The target was a ChrR-like cupin domain-containing protein from an Alphaproteobacteria bacterium: MTHEQNDGLAAEYVLGTLDGDERRQFAAALASDPELQRLVEEWQQRLQALESGAAEVTPSAGLWDRIEAALEGDSAGLANSVTLHDGDGEWQQLAAGVEKKVLYFDQAARSESFLLRIAPGTSLPSHDHSSAEECLVIDGTFDIGDIHLKAGDFHAIDGNTTHPDCYSEHGATLYIRGEIREAHG

The starting design was a 66-residue minibinder: MSRKEKEEILEIKKLALLRFEIIFQKFEKYVKKNGDNSEETKYFRFIFEQIRRRVRRRIRRLKRSL

Co-folded model of the target and the binder:
């Protein structure tokens, strides 16, 4: 918690998004705190590597409009809640035949909730992961090795597990909630 | 602080948010190009989402004070 908060503040300090009083307070602490100094140096190196290694990126169409809408649209729902309607959010191609749409980041639980949309006949090779995952089949069919799941079926896997090869003969939509582990120990 | 000063600060903060979003898009393009699904990548995305949340909150607070 404290390390994660400092990591976020260090990233903001480097990115220039930390504002007046918070920036001054962070800068004062930075002068005498080796952990904060290390975090700032790491973020500086990460951003320099990203700028050096990344292809030039044209801002996506409508980025400014989406920023403005997000800044204005927080009054329509329940306080301290997030609502995504069907059709909201952006699908990202994760691999051939596999798309991902992030639904929610749970800050307190350190978890990510997302949808996977899997085209018919798609295989997903086994992947190692150190984090627990929960999977609910919303639509279609999904095979995890020899385990055959259909809509409504649930599968959970503990951390530090190799996920077996997965396959969807007819396509599937999955809801997944996965733990997010800190990059710095 | 005057209304004009608040409006100028608001525009500076919105530009900082825009620059942040462009950096976040670069990160996601790099991740997609390299097929990176590592725990480190998941953690960086989580930190970027936290930054976005905090920056939006600060901007909304300033807007309400106008």
């Amino acid at each position: 918690m404290t390390h994660e908060q400092n990591d976020g503040l260090a990233a903001e300090y480097v990115l220039g998004t930390l504002d007046g009083d918070e920036r001054r307070q962070f800068a004062a602490a930075l002068a005498s705190d080796p952990e904060l100094q290390r975090l700032v140096e790491e973020w500086q190196q990460r951003l320099q590597a990203l700028e050096s290694g990344a292809a030039e990126v044209t801002p996506s169409a409508g980025l400014w409009d989406r920023i403005e809408a997000a800044l204005e649209g927080d009054s329509a729902g329940l306080a301290n809640s997030v609502t995504l309607h069907d059709g909201d959010g952006e699908w990202q191609q994760l691999a051939a035949g596999v798309e991902k749409k992030v639904l929610y980041f749970d800050q307190a639980a350190r978890s990510e909730s997302f949808l996977l949309r899997i085209a018919p006949g798609t295989s997903l090779p086994s992947h190692d992961h150190s984090s627990a995952e929960e999977c609910l089949v919303i639509d279609g069919t999904f095979d995890i090795g020899d385990i055959h799941l259909k809509a409504g079926d649930f599968h959970a896997i503990d951390g530090n597990t190799t996920h077996p090869d997965c396959y969807s003969e007819h396509g599937a939509t999955l809801y997944i909630r996965g733990e997010i582990r800190e990059a710095h120990g | 602080m005057s209304r004009k000063e608040k409006e100028e600060i608001l525009e500076i903060k919105k530009l900082a948010l825009l620059r942040f979003e462009i950096i976040f898009q670069k990160f996601e393009k790099y991740v997609k190009k390299n097929g990176d699904n590592s725990e480190e990548t998941k953690y960086f995305r989580f930190i970027f989402e936290q930054i976005r949340r905090r920056v939006r909150r600060r901007i909304r607070r300033l807007k309400r004070s106008l």

The binder's two helices lay against a mostly helical site, where target Leu15, Trp43, Leu50, Leu63, Ile67 and Leu71 offered nonpolar surface bordered by charged residues. All structures, and all judgements of stronger, weaker or unchanged binding, came from computation rather than measurement. Below, substitutions are in the binder, and residues with three-letter names are the target's unless marked otherwise.

The first variant changed leucine 18 to phenylalanine, tyrosine 43 to glycine, isoleucine 51 to valine and arginine 54 to valine. The leucine had touched Leu63, Trp64 and Ile67, the tyrosine Asp7, and the other two Glu12. Predicted affinity decreased sharply from that of the starting design. The binder could not be placed reliably, perhaps because three contacting side chains shrank at once.

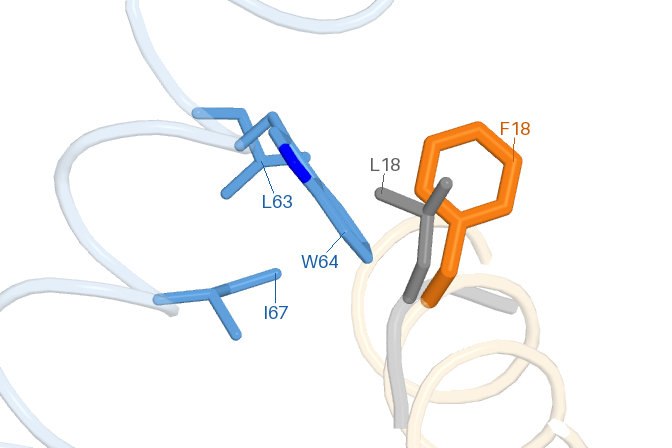
Leucine 18 to phenylalanine, overlaid on the earlier pose, with the old side chain gray, the new orange, and target Leu63, Trp64 and Ile67 blue. Only one of the repeated predictions is pictured each time, with dashes for its possible hydrogen bonds; some don't hold up in repeat predictions, and the text doesn't count them.

Next came lysine 13 to tyrosine, alanine 16 to glutamine, glutamate 39 to serine and arginine 58 to methionine. The lysine had formed a salt bridge with Asp19, and the arginine with Glu12 and Glu22. The modelled interface deteriorated severely. No dependable pose emerged, possibly because this acidic patch lost its positive partners.

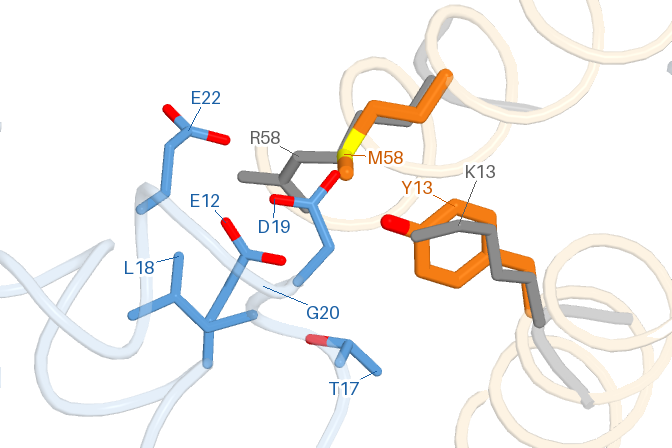
Arginine 58 to methionine and lysine 13 to tyrosine, overlaid on the earlier pose near Glu12, Asp19 and Glu22.

Lysine 14 to arginine was combined with glutamate 21 to tyrosine, glutamate 28 to aspartate and glutamine 50 to asparagine. The lysine had paired with Glu68, glutamate 21 had rested on Leu63 and Ile67, and the glutamine had hydrogen-bonded to Glu4. This set was expected to hurt greatly. Arginine kept the salt bridge, but the other three made no lasting contact, suggesting a poorer overall fit.

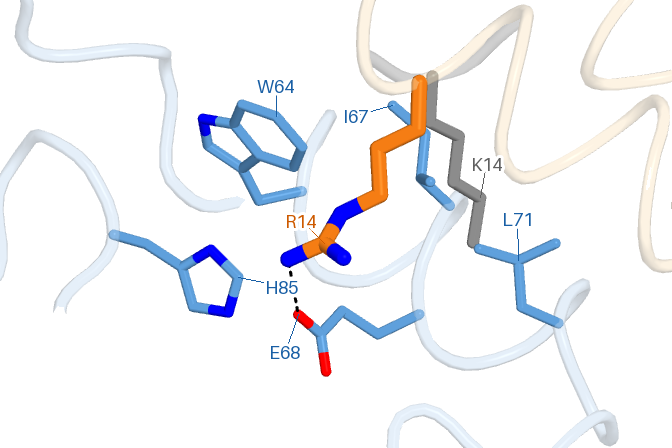
Lysine 14 to arginine near Trp64 and Glu68, with the old binder overlaid on the new pose.

The fourth variant changed glutamine 25 to glutamate and lysine 26 to leucine. The glutamine had hydrogen-bonded to Ser60, and the lysine had lain against Leu50 and Val57. Predicted affinity increased, and this became the running best. Glutamate bonded to Ser60 and added a salt bridge with Arg66, while leucine met Ala54 and Val57. Either charge pairing or the better nonpolar match could have been responsible.

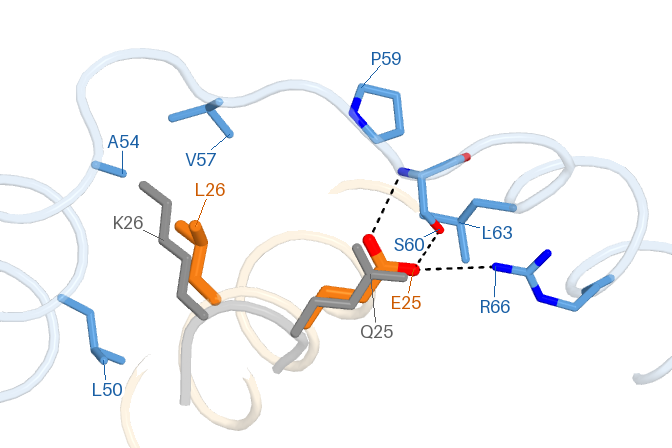
Glutamine 25 to glutamate and lysine 26 to leucine, with Val57, Ser60 and Arg66.

On that background came phenylalanine 20 to valine, glutamate 21 to tyrosine, glutamate 25 to methionine and glutamate 49 to arginine. Their respective partners had included Leu15, Ile67, Arg66 and Phe105. The modelled interface deteriorated. Methionine lacked the bonds to Ser60 and Arg66, and valine scarcely reached Leu15, both plausible costs.

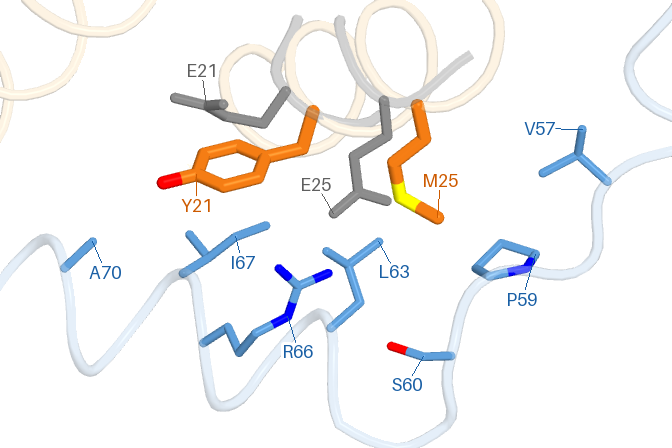
Glutamate 25 to methionine and glutamate 21 to tyrosine, with Ser60, Leu63 and Arg66.

Another variant carried leucine 17 to valine, leucine 18 to alanine, arginine 19 to methionine and glutamate 40 to arginine. The leucines had together covered Leu63, Trp64, Ile67 and Leu71, and the arginine had paired with Glu51. A large decrease in predicted affinity followed. The pose was uncertain, though smaller side chains probably covered that hydrophobic surface poorly.

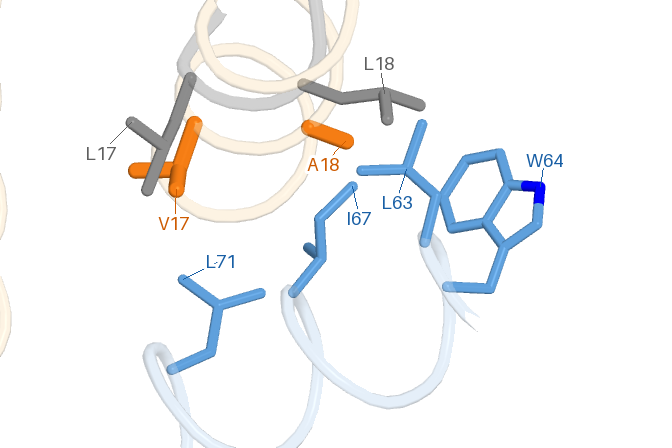
Leucine 18 to alanine and leucine 17 to valine, with Trp64, Ile67 and Leu71.

Phenylalanine 44 to aspartate was paired with isoleucine 51 to leucine. The ring had leaned on Trp43 and Arg46, and the isoleucine on Ala11, Glu12 and Thr17. The pair was expected to hurt badly, and gave no reliable placement. Losing nonpolar contact with Trp43 or altering the branching at binder position 51 might explain this.

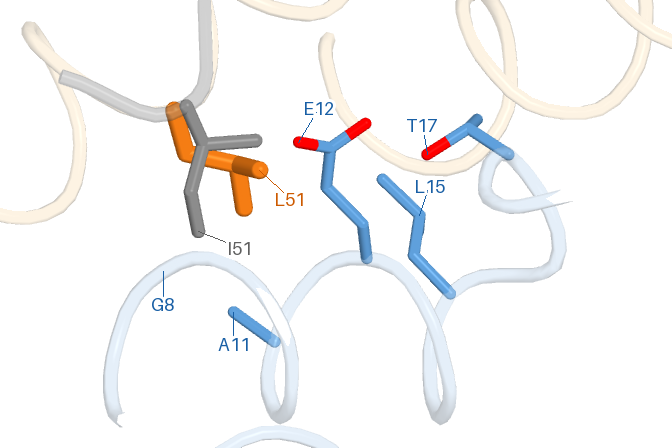
Isoleucine 51 to leucine, with Ala11, Glu12 and Thr17.

The eighth variant combined glutamate 25 to alanine, lysine 32 to tyrosine, isoleucine 47 to valine and arginine 53 to glutamine. The glutamate had engaged Ser60 and Arg66, the isoleucine Gly8 and Trp43, and the arginine the Phe105 backbone. Predicted affinity decreased. Tyrosine reached Leu94, Ala95 and Val98 and the alanine backbone bonded to Gln92, apparently without offsetting the lost polar contacts.

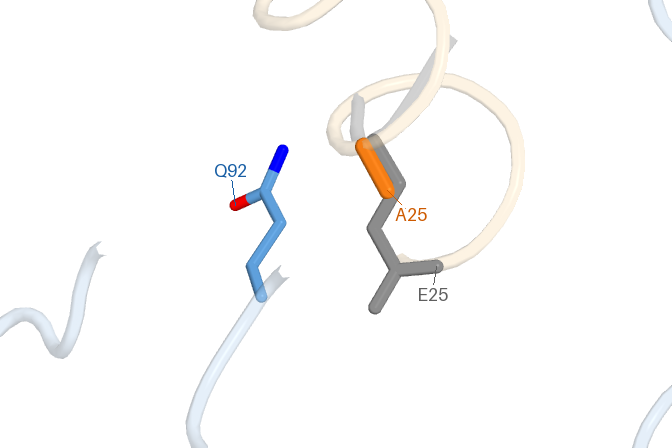
Glutamate 25 to alanine near Gln92, with the old binder overlaid on the new pose.

Lysine 14 to isoleucine, phenylalanine 27 to leucine, glutamate 39 to histidine and arginine 58 to alanine followed. The originals had contacted Glu68, Leu50, Ser130 and the Glu12/Glu22 pair, respectively. The modelled interface deteriorated greatly. Contacts could not be assigned with confidence, but removing salt bridges may have contributed.

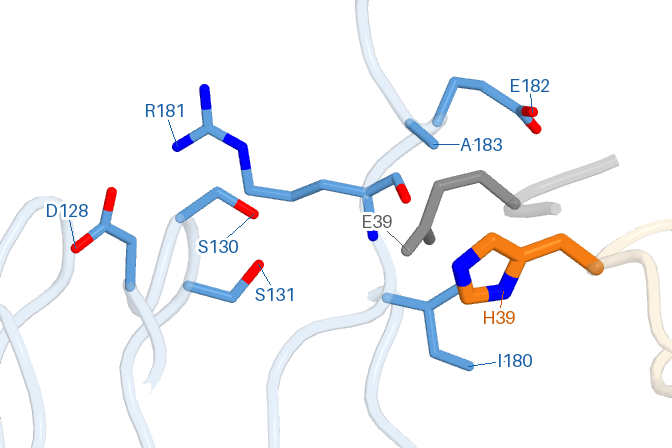
Glutamate 39 to histidine, with Ser130 and Ser131.

Phenylalanine 27 to isoleucine and isoleucine 59 to phenylalanine altered residues resting on Leu50 and Leu71, respectively. The exchange was expected to hurt. Both contacts survived, but binder Leu18 and Glu21 left Leu63, suggesting that the new shapes disturbed packing elsewhere.

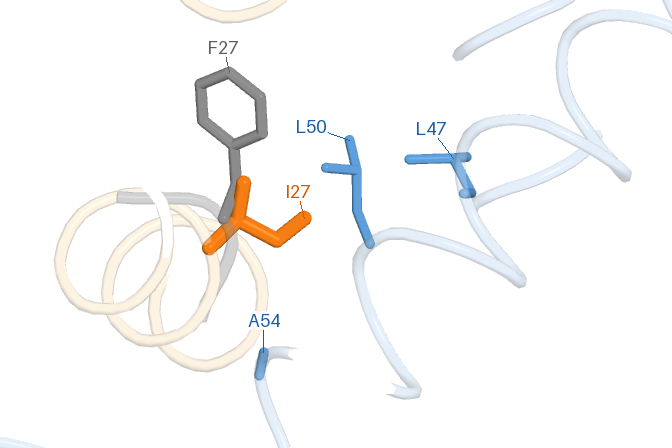
Phenylalanine 27 to isoleucine, with Leu47, Leu50 and Ala54.

The next variant carried lysine 13 to arginine, isoleucine 22 to valine, lysine 32 to arginine and phenylalanine 46 to leucine. Lysine 13 had paired with Asp19, the isoleucine had touched Pro59, and the phenylalanine Glu4, Phe105 and Ile180. Predicted affinity was essentially unchanged, and the running best stood. Contacts with Asp19, Pro59 and Ile180 persisted, consistent with conservative substitutions.

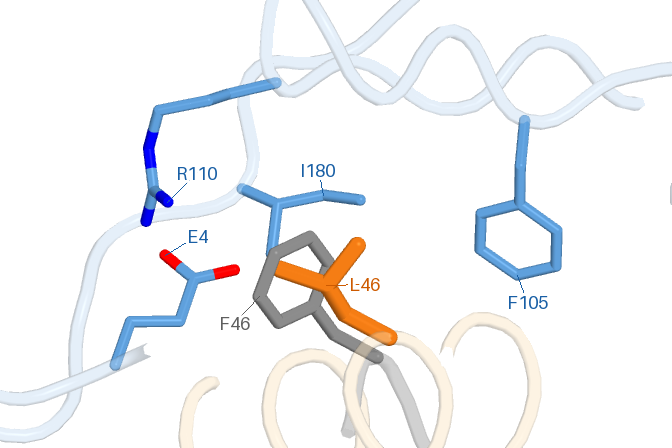
Phenylalanine 46 to leucine, with Glu4, Phe105 and Ile180.

Leucine 18 to tyrosine was joined by arginine 54 to lysine, arginine 56 to isoleucine and arginine 60 to lysine. The leucine had touched Leu63, Trp64 and Ile67, and the arginines, in order, Glu12, Leu71 and the backbone of Ala70 and Leu71. The modelled interface improved, and all four substitutions were carried forward. Tyrosine kept the leucine's partners, while binder Lys54 only grazed Glu12. Binder Lys60 bonded to the backbone of Ala70 and Gly73 and, like the isoleucine, lay against Leu71. Better packing there may have helped, although no substitution was tested alone.

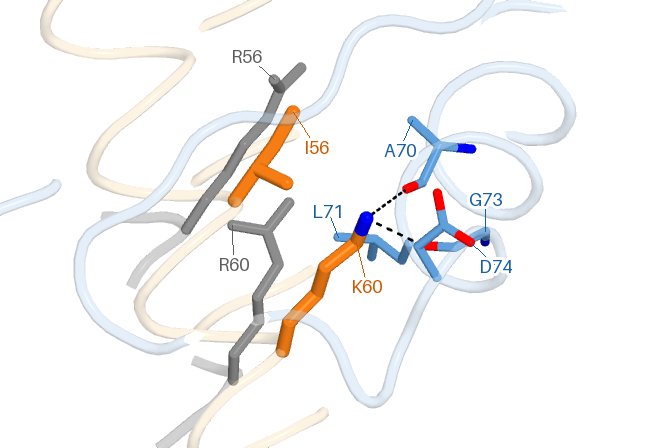
Arginine 60 to lysine and arginine 56 to isoleucine, with Ala70, Leu71 and Gly73.

The new running best received alanine 16 to isoleucine and arginine 52 to glutamate. The alanine had brushed Gly16 and Thr17, and the arginine had no stable partner. Predicted affinity decreased. Isoleucine settled against Thr17 and glutamate remained unengaged, so the contacts did not explain the result.

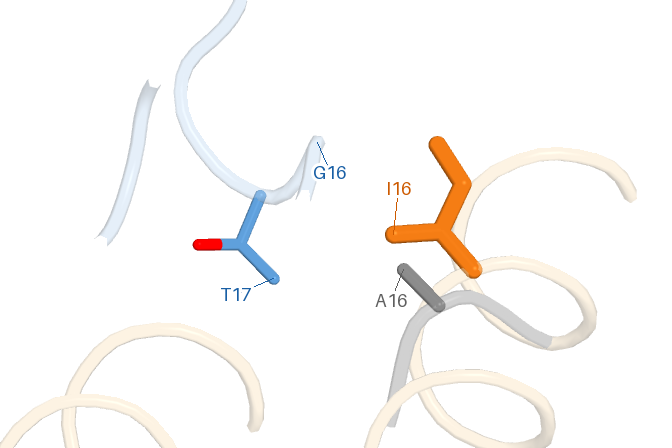
Alanine 16 to isoleucine, with Gly16 and Thr17.

The fourteenth variant changed phenylalanine 20 to histidine, tyrosine 43 to histidine, phenylalanine 46 to glycine and glutamine 50 to lysine. Phenylalanine 20 had covered Leu15 and Thr17, the tyrosine had bonded to Asp7, and phenylalanine 46 had skimmed Phe105. These were expected to hurt considerably. The Asp7 bond survived and lysine paired with Glu4, but binder His20 hardly reached its partners and glycine made no lasting contact, pointing to lost nonpolar packing.

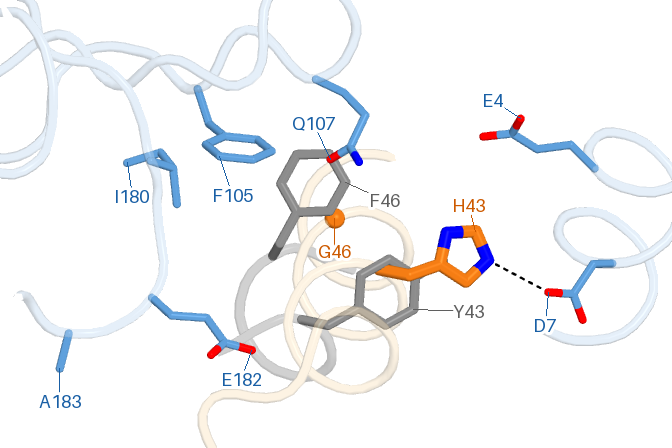
Tyrosine 43 to histidine and phenylalanine 46 to glycine, with Asp7 and Phe105.

Glutamate 40 to aspartate, tyrosine 43 to lysine, phenylalanine 44 to leucine and glutamate 49 to leucine came next. Only the aromatic residues had made steady contacts, the tyrosine with Asp7 and the phenylalanine with Trp43 and Arg46. The modelled interface held roughly level, and the variant was not retained. Leucine preserved the ring's contacts, and the lost Asp7 bond appeared dispensable.

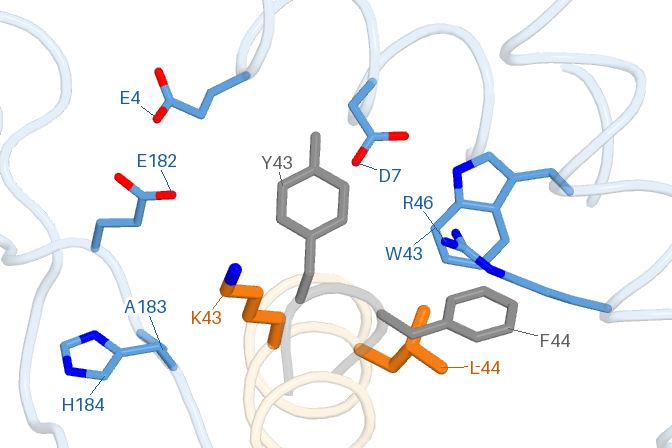
Tyrosine 43 to lysine and phenylalanine 44 to leucine, with Asp7, Trp43 and Arg46.

Phenylalanine 27 to leucine was then paired with arginine 52 to glutamate. Only the phenylalanine had a steady partner, Leu50. Predicted affinity decreased steeply. Leucine still touched Leu50, leaving the cause unclear, although each substitution had already appeared in an unfavorable variant. Reduced bulk, or added negative charge near an acidic target, could have mattered.

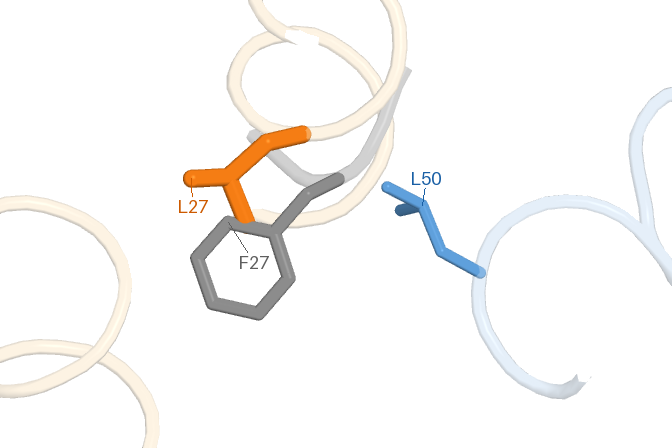
Phenylalanine 27 to leucine, with Leu50.

The seventeenth variant combined leucine 15 to glutamate, tyrosine 43 to histidine, phenylalanine 44 to methionine and glutamine 50 to lysine. The tyrosine had engaged Asp7 and the phenylalanine Trp43 and Arg46, while the others lacked stable partners. The set was expected to make little difference and was not kept. Histidine and methionine maintained those contacts, although binder Arg58 lost its bonds to Glu12 and Thr17. Tolerance of binder His43 and Lys50 here suggested that the fourteenth variant had suffered at position 20 or 46.

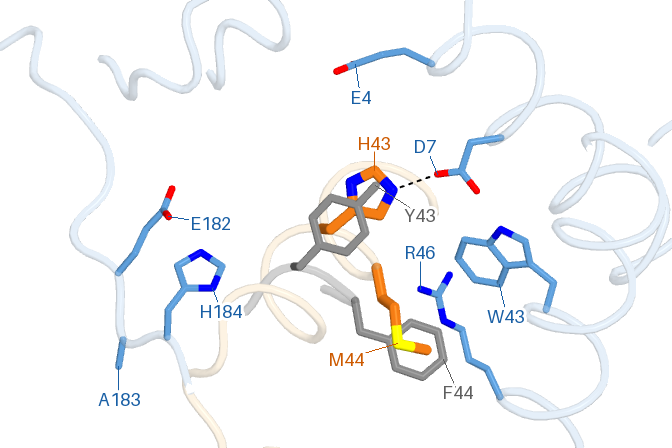
Tyrosine 43 to histidine and phenylalanine 44 to methionine, with Asp7, Trp43 and Arg46.

The best design overall was the twelfth variant, with a confidently modelled interface and predicted affinity far above that of the start: MSRKEKEEILEIKKLALYRFEIIFELFEKYVKKNGDNSEETKYFRFIFEQIRRKVIRRIKRLKRSL

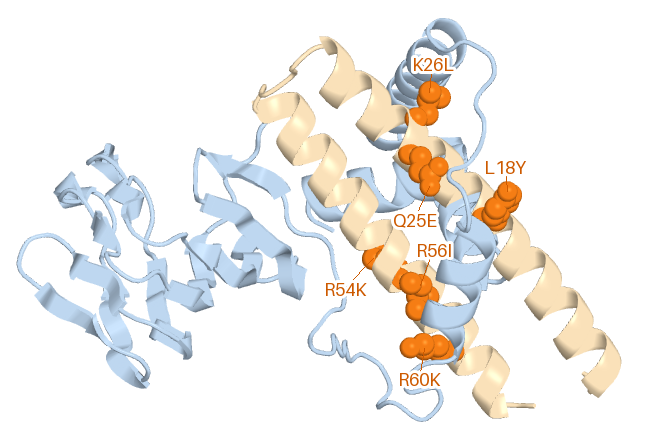
The final complex, with the target pale blue, the binder pale orange and side chains differing from the start as orange spheres.

Taken together, the predictions favored binder Glu25 facing target Ser60 and Arg66, alongside binder Leu26 against target Ala54 and Val57. They also favored binder Tyr18, Lys54, Ile56 and Lys60 as a group, with the tyrosine on target Leu63, Trp64 and Ile67, and positions 56 and 60 against target Leu71. Hydrophobic binder residues appeared to carry much of the remaining interface: Leu17, Phe20, Phe27, Ile51, Ile59 and position 44, where phenylalanine, leucine or methionine served. Basic residues at binder positions 13, 14 and 58 complemented the acidic border, while position 43 was permissive. Disfavored variants shrank the hydrophobic side chains at positions 17, 18, 20 or 27, removed those basic residues, made position 25 nonpolar, or placed an acid at 44 or 52, although each such substitution was seen only alongside others.